The target is a DUF4224 domain-containing protein from Alcanivorax.

Target sequence: MTSMRFLTEAELEHLTGYRAPSCQRRELLTMGIRFFTRPKDGHPVVLHEDVAATQKKSTKGREPAWQKAS

Starting antibody Fv, numbered sequentially along each chain: VH: QVQLVQSGGEVKKPGASVKVSCKASGYTFTDHPISWVRQAPGQGLEWMGWILPKLVVTKYAQKVQGRVSMTIDTHTSTANMELRSLRSDDTAVYYCAKGARVSDRFERGDALDVWGQGTTVTVSS VL: DVVMTQSPLSLPVTLGQPASISCRSSQSLLYDGVGDLLSWFQQRPGQSPRRLIYKASDRASGVPDRFSGSGSGTDFTLKISRVEAEDVGVYYCMQTVRYPYTFGGGTKVEIK

Co-folded model of the target and the binder:
């Protein structure tokens, strides 16, 4: 899959365990997964590659710099 | 028709690692999470985590975080669970179990519908 | 973590009689728009677990209709309308509303 693939709503709910945008953003921050926030509804937008990158780096200890959720 | 077939039992010493494999057939492997559940002798069931092959992403129970790695091989439709730094209280039967397809709406309500036969791991000094 | 409490721990039954197993959760298992994310499993002696019920009351494929699930929120019940010899084993409830997934402690069903 290319870097342009986003997680679907179902995938995001499964990954975070929450439907509510604020809970999803909080869980993504805890997991160290980069996301963008849709301005109108606060819904997180997550690239597949950002999930995969975090999985690889979790075995190295230090996490990459995170974007702040708005 | 859906089957999960696990690797054979193992005897390990404390401090070693064990890798349990789980070969899936009869469904679209990449669309369904695989959970790992263990059961100590005479005890109940403990969920260890899952891997979603499509995203190659894992979720681990905190109790095993840092010692467990869950991986997949989509070519062979096989999920693997490795548990490191084994302790005597890791003695258990380890099961893999599949969940419902994630691409549908929220389906954690339809989880763990098919189970492997179990793999006995014995940790003794 | 969501704590799942089953009762009774041991349930001796007479063949042909009903059996009822209770499961209570420390939090509501209701997932808005979907239902209660509660499953029931049967583990016969020496076998892997088998799912009987999901979403509190939906019977899994191939499960006899003598098994039924009911309840909502935090209180759930598994009923066997007429126990058969093959129903001997340990029954577990499980929640999937929050990670980690958690199971009840189990209820051992035995024939008197």
């Amino acid at each position: 899959m290319t870097s342009m693939r986003f997680l679907t709503e179902a995938e995001l709910e499964h990954l975070t365990g929450y439907r509510a945008p604020s809970c999803q953003r909080r869980e993504l921050l805890t997991m160290g997964i980069r996301f963008f926030t849709r301005p109108k509804d606060g819904h997180p937008v997550v690239l597949h590659e950002d999930v995969a990158a975090t999985q690889k780096k979790s075995t190295k200890g230090r996490e990459p710099a995170w974007q702040k959720a708005s | 028709q859906v089957q999960l077939v696990q690797s054979g039992g193992e005897v390990k010493k404390p401090g070693a690692s064990v890798k349990v494999s789980c070969k899936a057939s009869g469904y679209t492997f990449t669309d369904h999470p695989i959970s790992w559940v263990r059961q100590a002798p005479g005890q109940g069931l403990e969920w260890m985590g899952w891997i979603l092959p499509k995203l190659v992403v894992t979720k681990y129970a905190q109790k095993v975080q840092g010692r467990v790695s869950m991986t997949i091989d989509t070519h062979t439709s096989t999920a693997n669970m490795e548990l490191r730094s084994l302790r005597s209280d890791d003695t258990a039967v380890y099961y893999c179990a599949k969940g419902a397809r994630v691409s549908d709406r929220f389906e954690r309500g339809d989880a763990l519908d098919v189970w492997g036969q179990g793999t006995t791991v014995t940790v003794s000094s | 973590d969501v704590v799942m409490t089953q009762s009774p721990l041991s349930l001796p039954v007479t063949l042909g009689q009903p059996a009822s197993i209770s499961c209570r959760s420390s939090q509501s298992l209701l997932y808005d728009g979907v239902g209660d994310l509660l499953s029931w499993f049967q583990q016969r002696p020496g076998q892997s677990p088998r799912r009987l019920i999901y979403k509190a009351s939906d019977r899994a494929s191939g499960v006899p209709d003598r098994f039924s699930g009911s309840g909502s929120g935090t209180d759930f019940t598994l009923k066997i309308s007429r126990v058969e010899a093959e129903d001997v084993g340990v029954y577990y409830c499980m929640q999937t509303v929050r990670y980690p997934y958690t199971f009840g402690g189990g209820t051992k069903v035995e024939i008197k």

All structures and binding effects here are computed, not measured.

In round 1, VH T58->L + VL Y99->Q sends predicted affinity far below the starting baseline. VH T58 in CDR-H2 hydrogen-bonds to target Q55, while VL Y99 in CDR-L3 bonds to the backbone of target H14 and rests against G17. The variant has no reliable pose, and neither swap can be blamed alone.

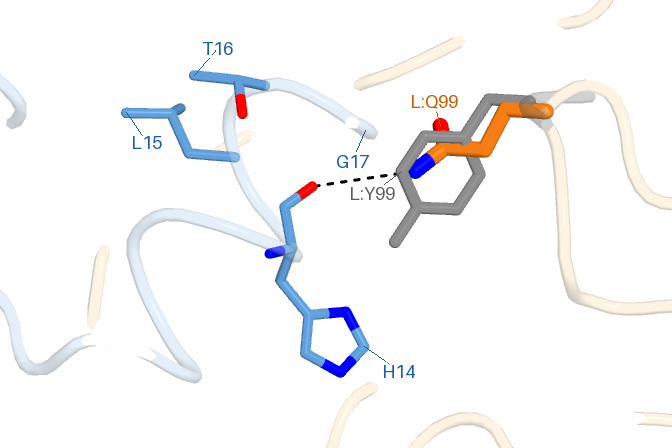
VL Y99->Q beside target H14, L15, T16 and G17, with the old side chain gray, the new orange and the target blue. In every panel, a dashed line is a polar contact in that particular model; the description keeps to bonds found in a majority of the models.

For VH R108->Q in round 2, the computed change in binding is a large decrease. This CDR-H3 arginine lies against target G17 and hydrogen-bonds to its backbone. Glutamine, shorter and neutral, leaves the placement uncertain.

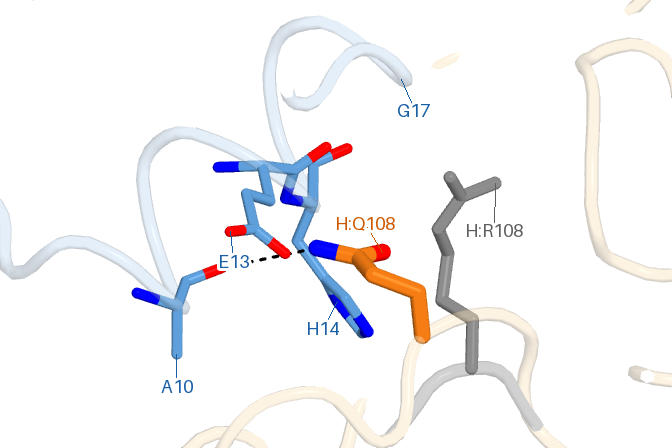
VH R108->Q with target A10, E13, H14 and G17.

Round 3, VH V57->A, gives a stronger predicted binder and becomes the baseline. The CDR-H2 valine packs against target L15, V51 and Q55, which alanine only grazes. A like-charge approach between VH K54 and target R5 also disappears, so the smaller side chain may let the loop settle more comfortably.

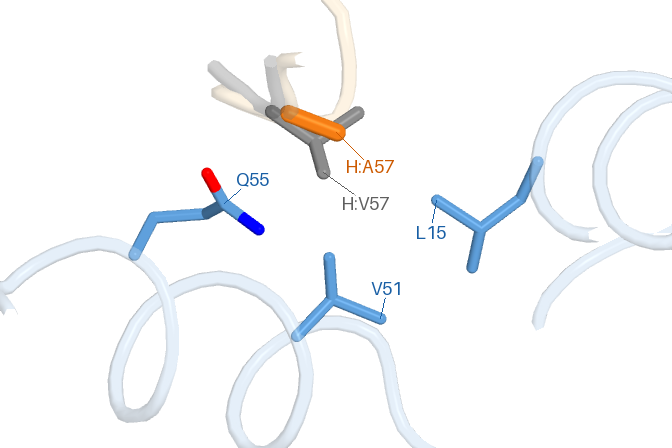
VH V57->A with target L15, V51 and Q55.

Introduced in round 4, VH R105->N preserves modelled binding and is not kept. Both residues merely brush target A10, suggesting that this CDR-H3 position contributes little here.

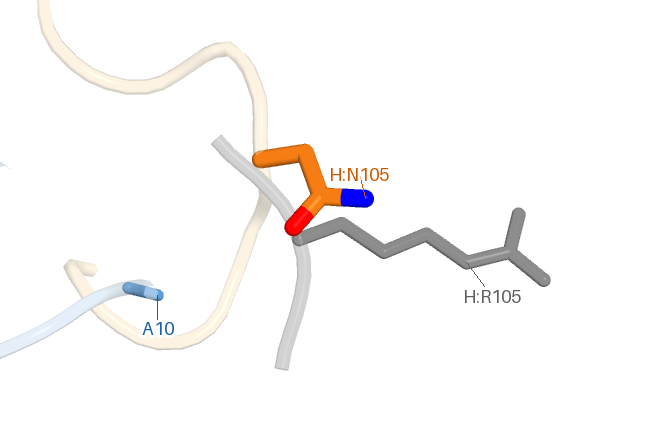
VH R105->N with target A10.

Incorporating VH R108->L in round 5 is expected to reduce affinity sharply. Leucine's side chain cannot replace the hydrogen bond to target G17, and no dependable pose emerges. With polar and nonpolar substitutes both faring badly, arginine's reach and charged tip probably matter.

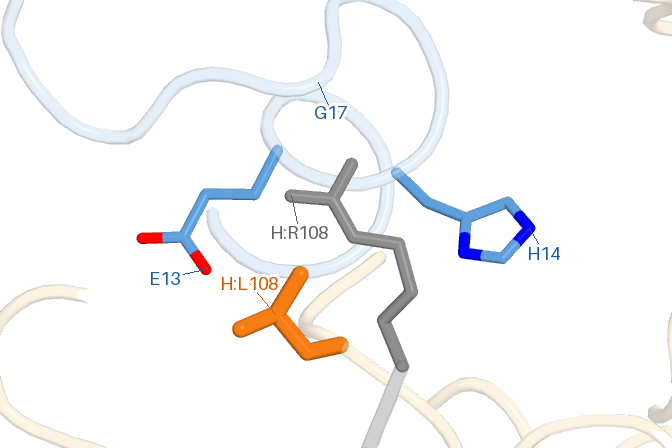
VH R108->L laid onto the earlier pose, with target E13, H14 and G17.

Modelling VH L55->N in round 6 suggests much poorer binding. The CDR-H2 leucine nestles against target L7, E11 and H48, whereas the asparagine variant cannot be placed with confidence. A small amide is probably a poor substitute for that hydrophobic packing.

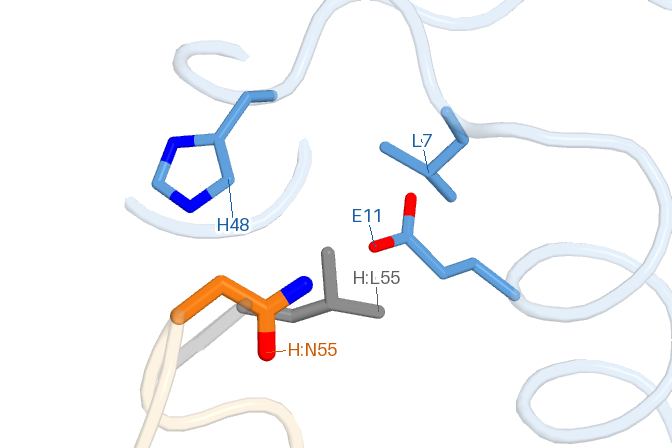
VH L55->N laid onto the earlier pose, with target L7, E11 and H48.

In round 7, VH P33->L lowers predicted affinity relative to the baseline. The CDR-H1 proline packs against target H14, but leucine scarcely reaches it, and new packing between VH R105 and target E13 does not compensate. The larger side chain may fit this spot poorly.

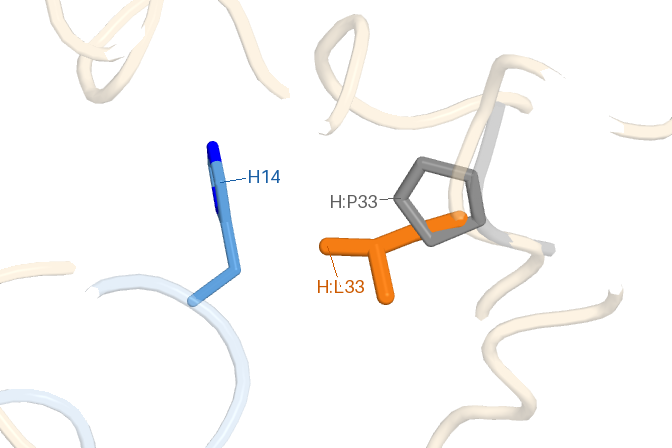
VH P33->L with target H14, the old binder laid onto the new pose.

For VH T58->L + VL Y99->T in round 8, the computed change is a decrease. VH L58 trades a hydrogen bond to target Q55 for packing. VL T99 loses the tyrosine's hold on target H14 and G17 and only skims S70. VH R108 moves its backbone bond from target G17 to H14, while VL R98 bonds to G17 and VL Y31 gains packing on target Y18. The two swaps' effects cannot be separated.

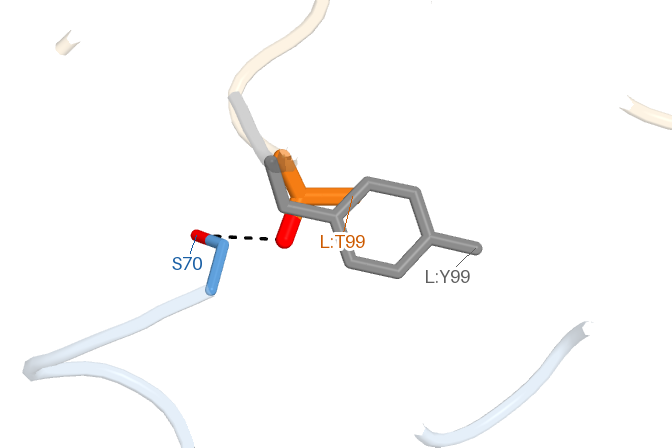
VL Y99->T with target S70, the old binder laid onto the new pose.

Round 9, VH K54->S + VH V56->G, yields a stronger predicted binder, and both CDR-H2 swaps enter the baseline. Serine gives up lysine's salt bridge to target E11 but retains the backbone hydrogen bond to H48. VH position 56 hardly meets target Q55 before or after. The contacts do not explain the gain, and neither swap is tested alone.

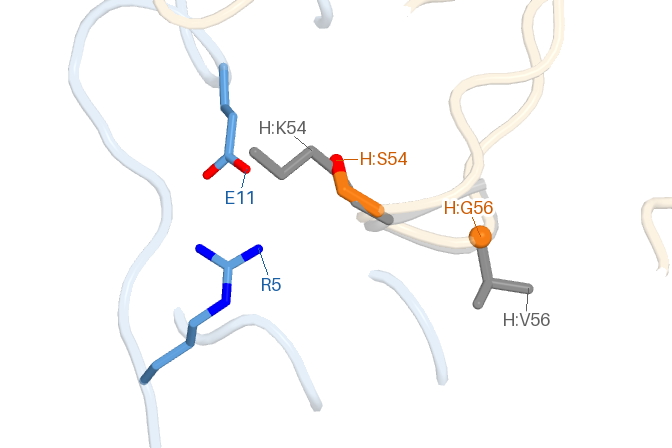
VH K54->S + VH V56->G with target R5 and E11.

Introduced in round 10, VH P33->T leaves modelled binding about level and is set aside. Threonine makes no steady target contact, VH V102 loses packing on target A10 and E11, and VH E107 loses its bond to H14. Meanwhile VH R105 gains a salt bridge to target E13, and VH L55 packs against H48. These changes may offset one another, with compact threonine easier to accommodate than leucine.

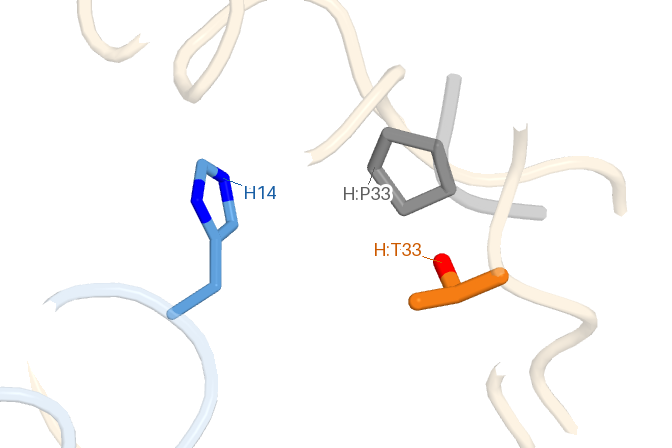
VH P33->T with target H14.

Incorporating VL Y99->N in round 11 is expected to reduce affinity. Asparagine loses the contacts with target H14 and G17 and just brushes L15. VH R108 and VL R98 rearrange as in round 8, and VH K59 loses its bond to the target L15 backbone. This lone swap suggests that tyrosine's long ring and hydroxyl help organize the neighboring contacts.

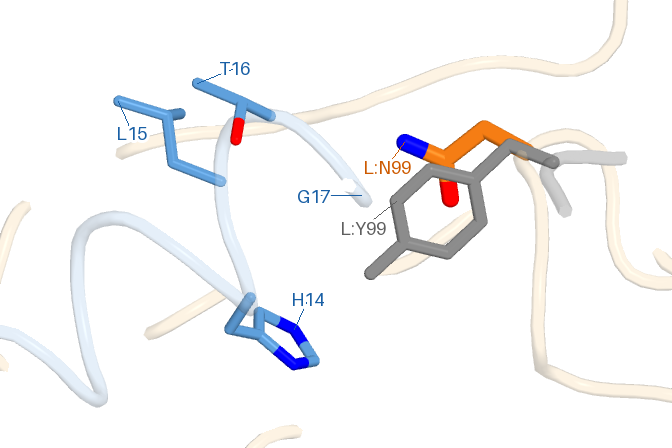
VL Y99->N with target H14, L15, T16 and G17.

Modelling VH T58->A in round 12 suggests essentially unchanged binding, and the baseline stays. Threonine by now only grazes target Q55, and alanine grazes Q55 and A69. The hydroxyl appears dispensable in this setting.

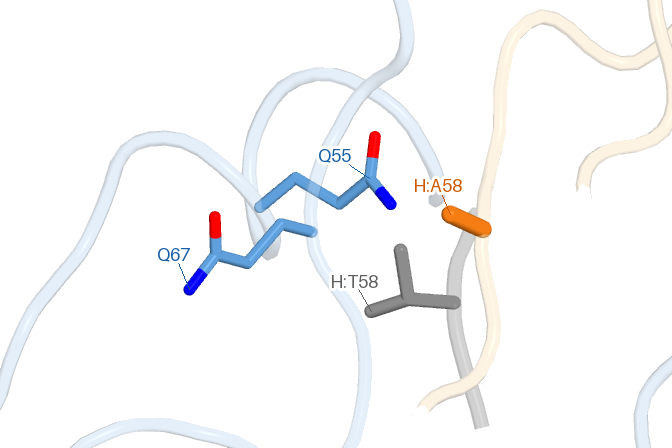
VH T58->A with target Q55 and Q67.

In round 13, VH K59->M drops predicted affinity far below the baseline. The CDR-H2 lysine forms a salt bridge with target E27 and a hydrogen bond to the L15 backbone. Methionine makes neither, only skimming target L15 and M31. Since the two side chains are similar in length, the missing charged amine is the likely cause.

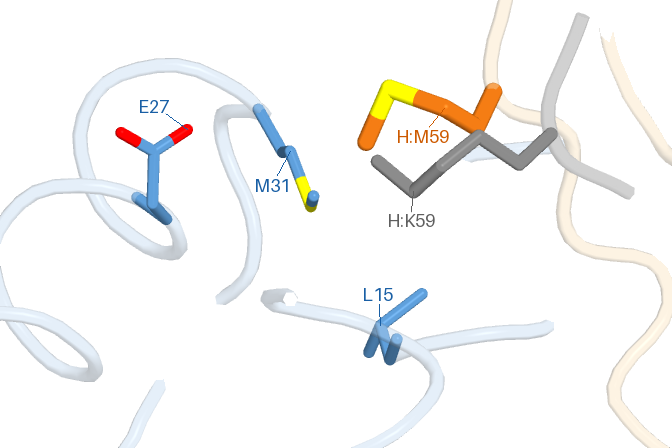
VH K59->M with target L15, E27 and M31.

For VH L55->E + VH E107->G in round 14, the computed change is a large decrease, and the pose shifts. VH E55 leaves target L7 and E11 to pack against A20 and P21 and hydrogen-bond to S22. In CDR-H3, glycine loses the glutamate's bond and packing with target H14, lying loosely near G17 and R19. An acid beside target E11 could be repelled, but either swap may drive the loss.

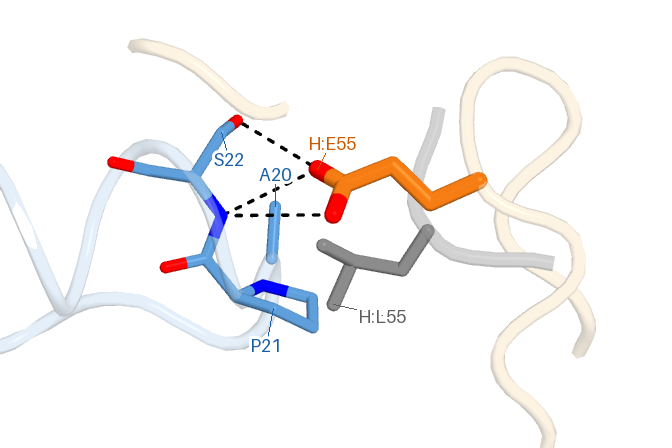
VH L55->E with target A20, P21 and S22, the old binder laid onto the new pose.

Round 15, VH L52->T, gives a stronger predicted binder and becomes the baseline. The CDR-H2 leucine hardly engages target H14, whereas threonine both packs against it and hydrogen-bonds to it. VL Y99 adds packing on target T16, while VH V102 loses A10. A short side chain with a hydroxyl seems to suit the histidine's polar ring.

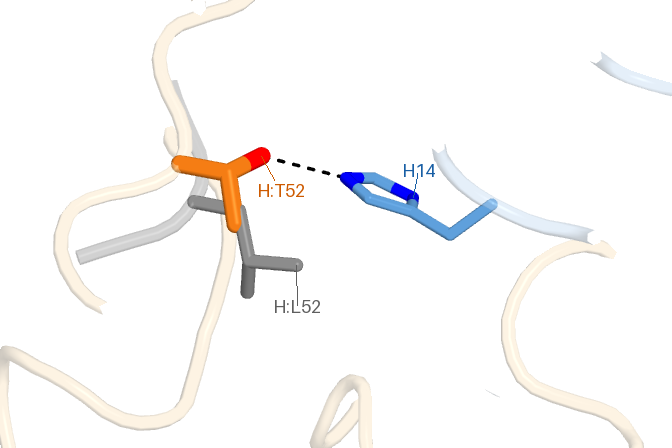
VH L52->T with target H14.

Introduced in round 16, VH G56->Y + VL Y99->N greatly loosens modelled binding. VH Y56 packs against target A52, which glycine only approaches, but VL N99 holds no steady contact. VH K59 loses its bond to target L15, and VH R108 again abandons G17 for H14. The VL swap is already unfavorable alone, so any added cost from the bulky VH tyrosine remains an inference.

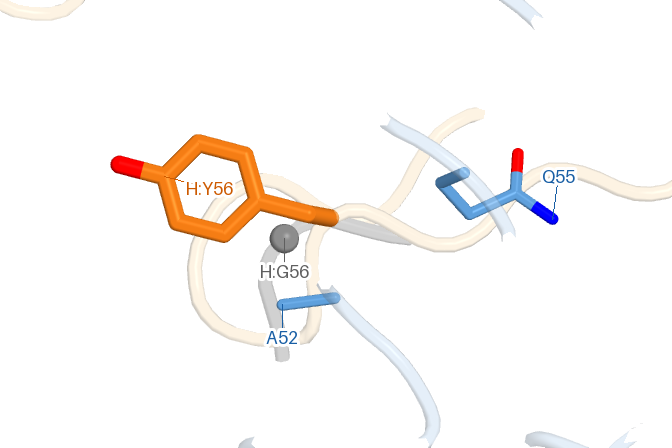
VH G56->Y with target A52 and Q55.

The best design is the round 15 baseline, carrying VH L52->T + VH K54->S + VH V56->G + VH V57->A, all in CDR-H2. Its interface is confidently modelled, and it is predicted to bind far better than the start.

Final sequence: VH: QVQLVQSGGEVKKPGASVKVSCKASGYTFTDHPISWVRQAPGQGLEWMGWITPSLGATKYAQKVQGRVSMTIDTHTSTANMELRSLRSDDTAVYYCAKGARVSDRFERGDALDVWGQGTTVTVSS VL: DVVMTQSPLSLPVTLGQPASISCRSSQSLLYDGVGDLLSWFQQRPGQSPRRLIYKASDRASGVPDRFSGSGSGTDFTLKISRVEAEDVGVYYCMQTVRYPYTFGGGTKVEIK

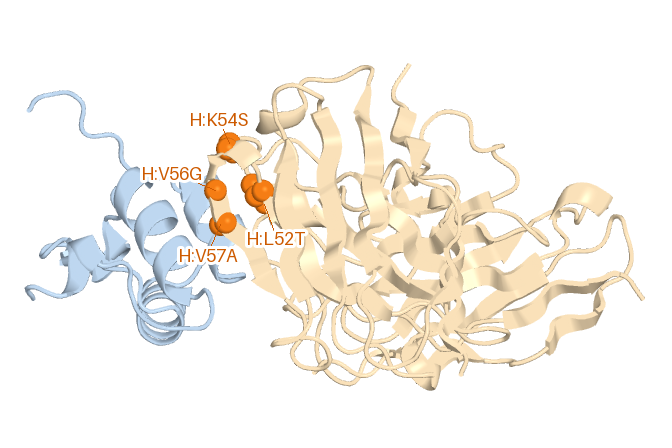
The final complex, target pale blue and binder pale orange, with side chains that differ from the start as orange spheres.

The predictions favor a binder that surrounds target H14 and grips the backbone from there through G17. That calls for tyrosine at VL 99, arginine at VH 108, a lysine at VH 59 that also pairs with target E27, and threonine at VH 52 against the histidine itself. They also favor hydrophobic leucine at VH 55 against target L7 and E11, with small residues nearby: alanine at VH 57 and, as a pair, serine and glycine at VH 54 and 56. VH 58 tolerates alanine, VH 105 asparagine and VH 33 threonine. The swaps to avoid are those that remove the charge at VH 59 or 108, shorten VL 99, make VH 55 polar or put bulky leucine at VH 33.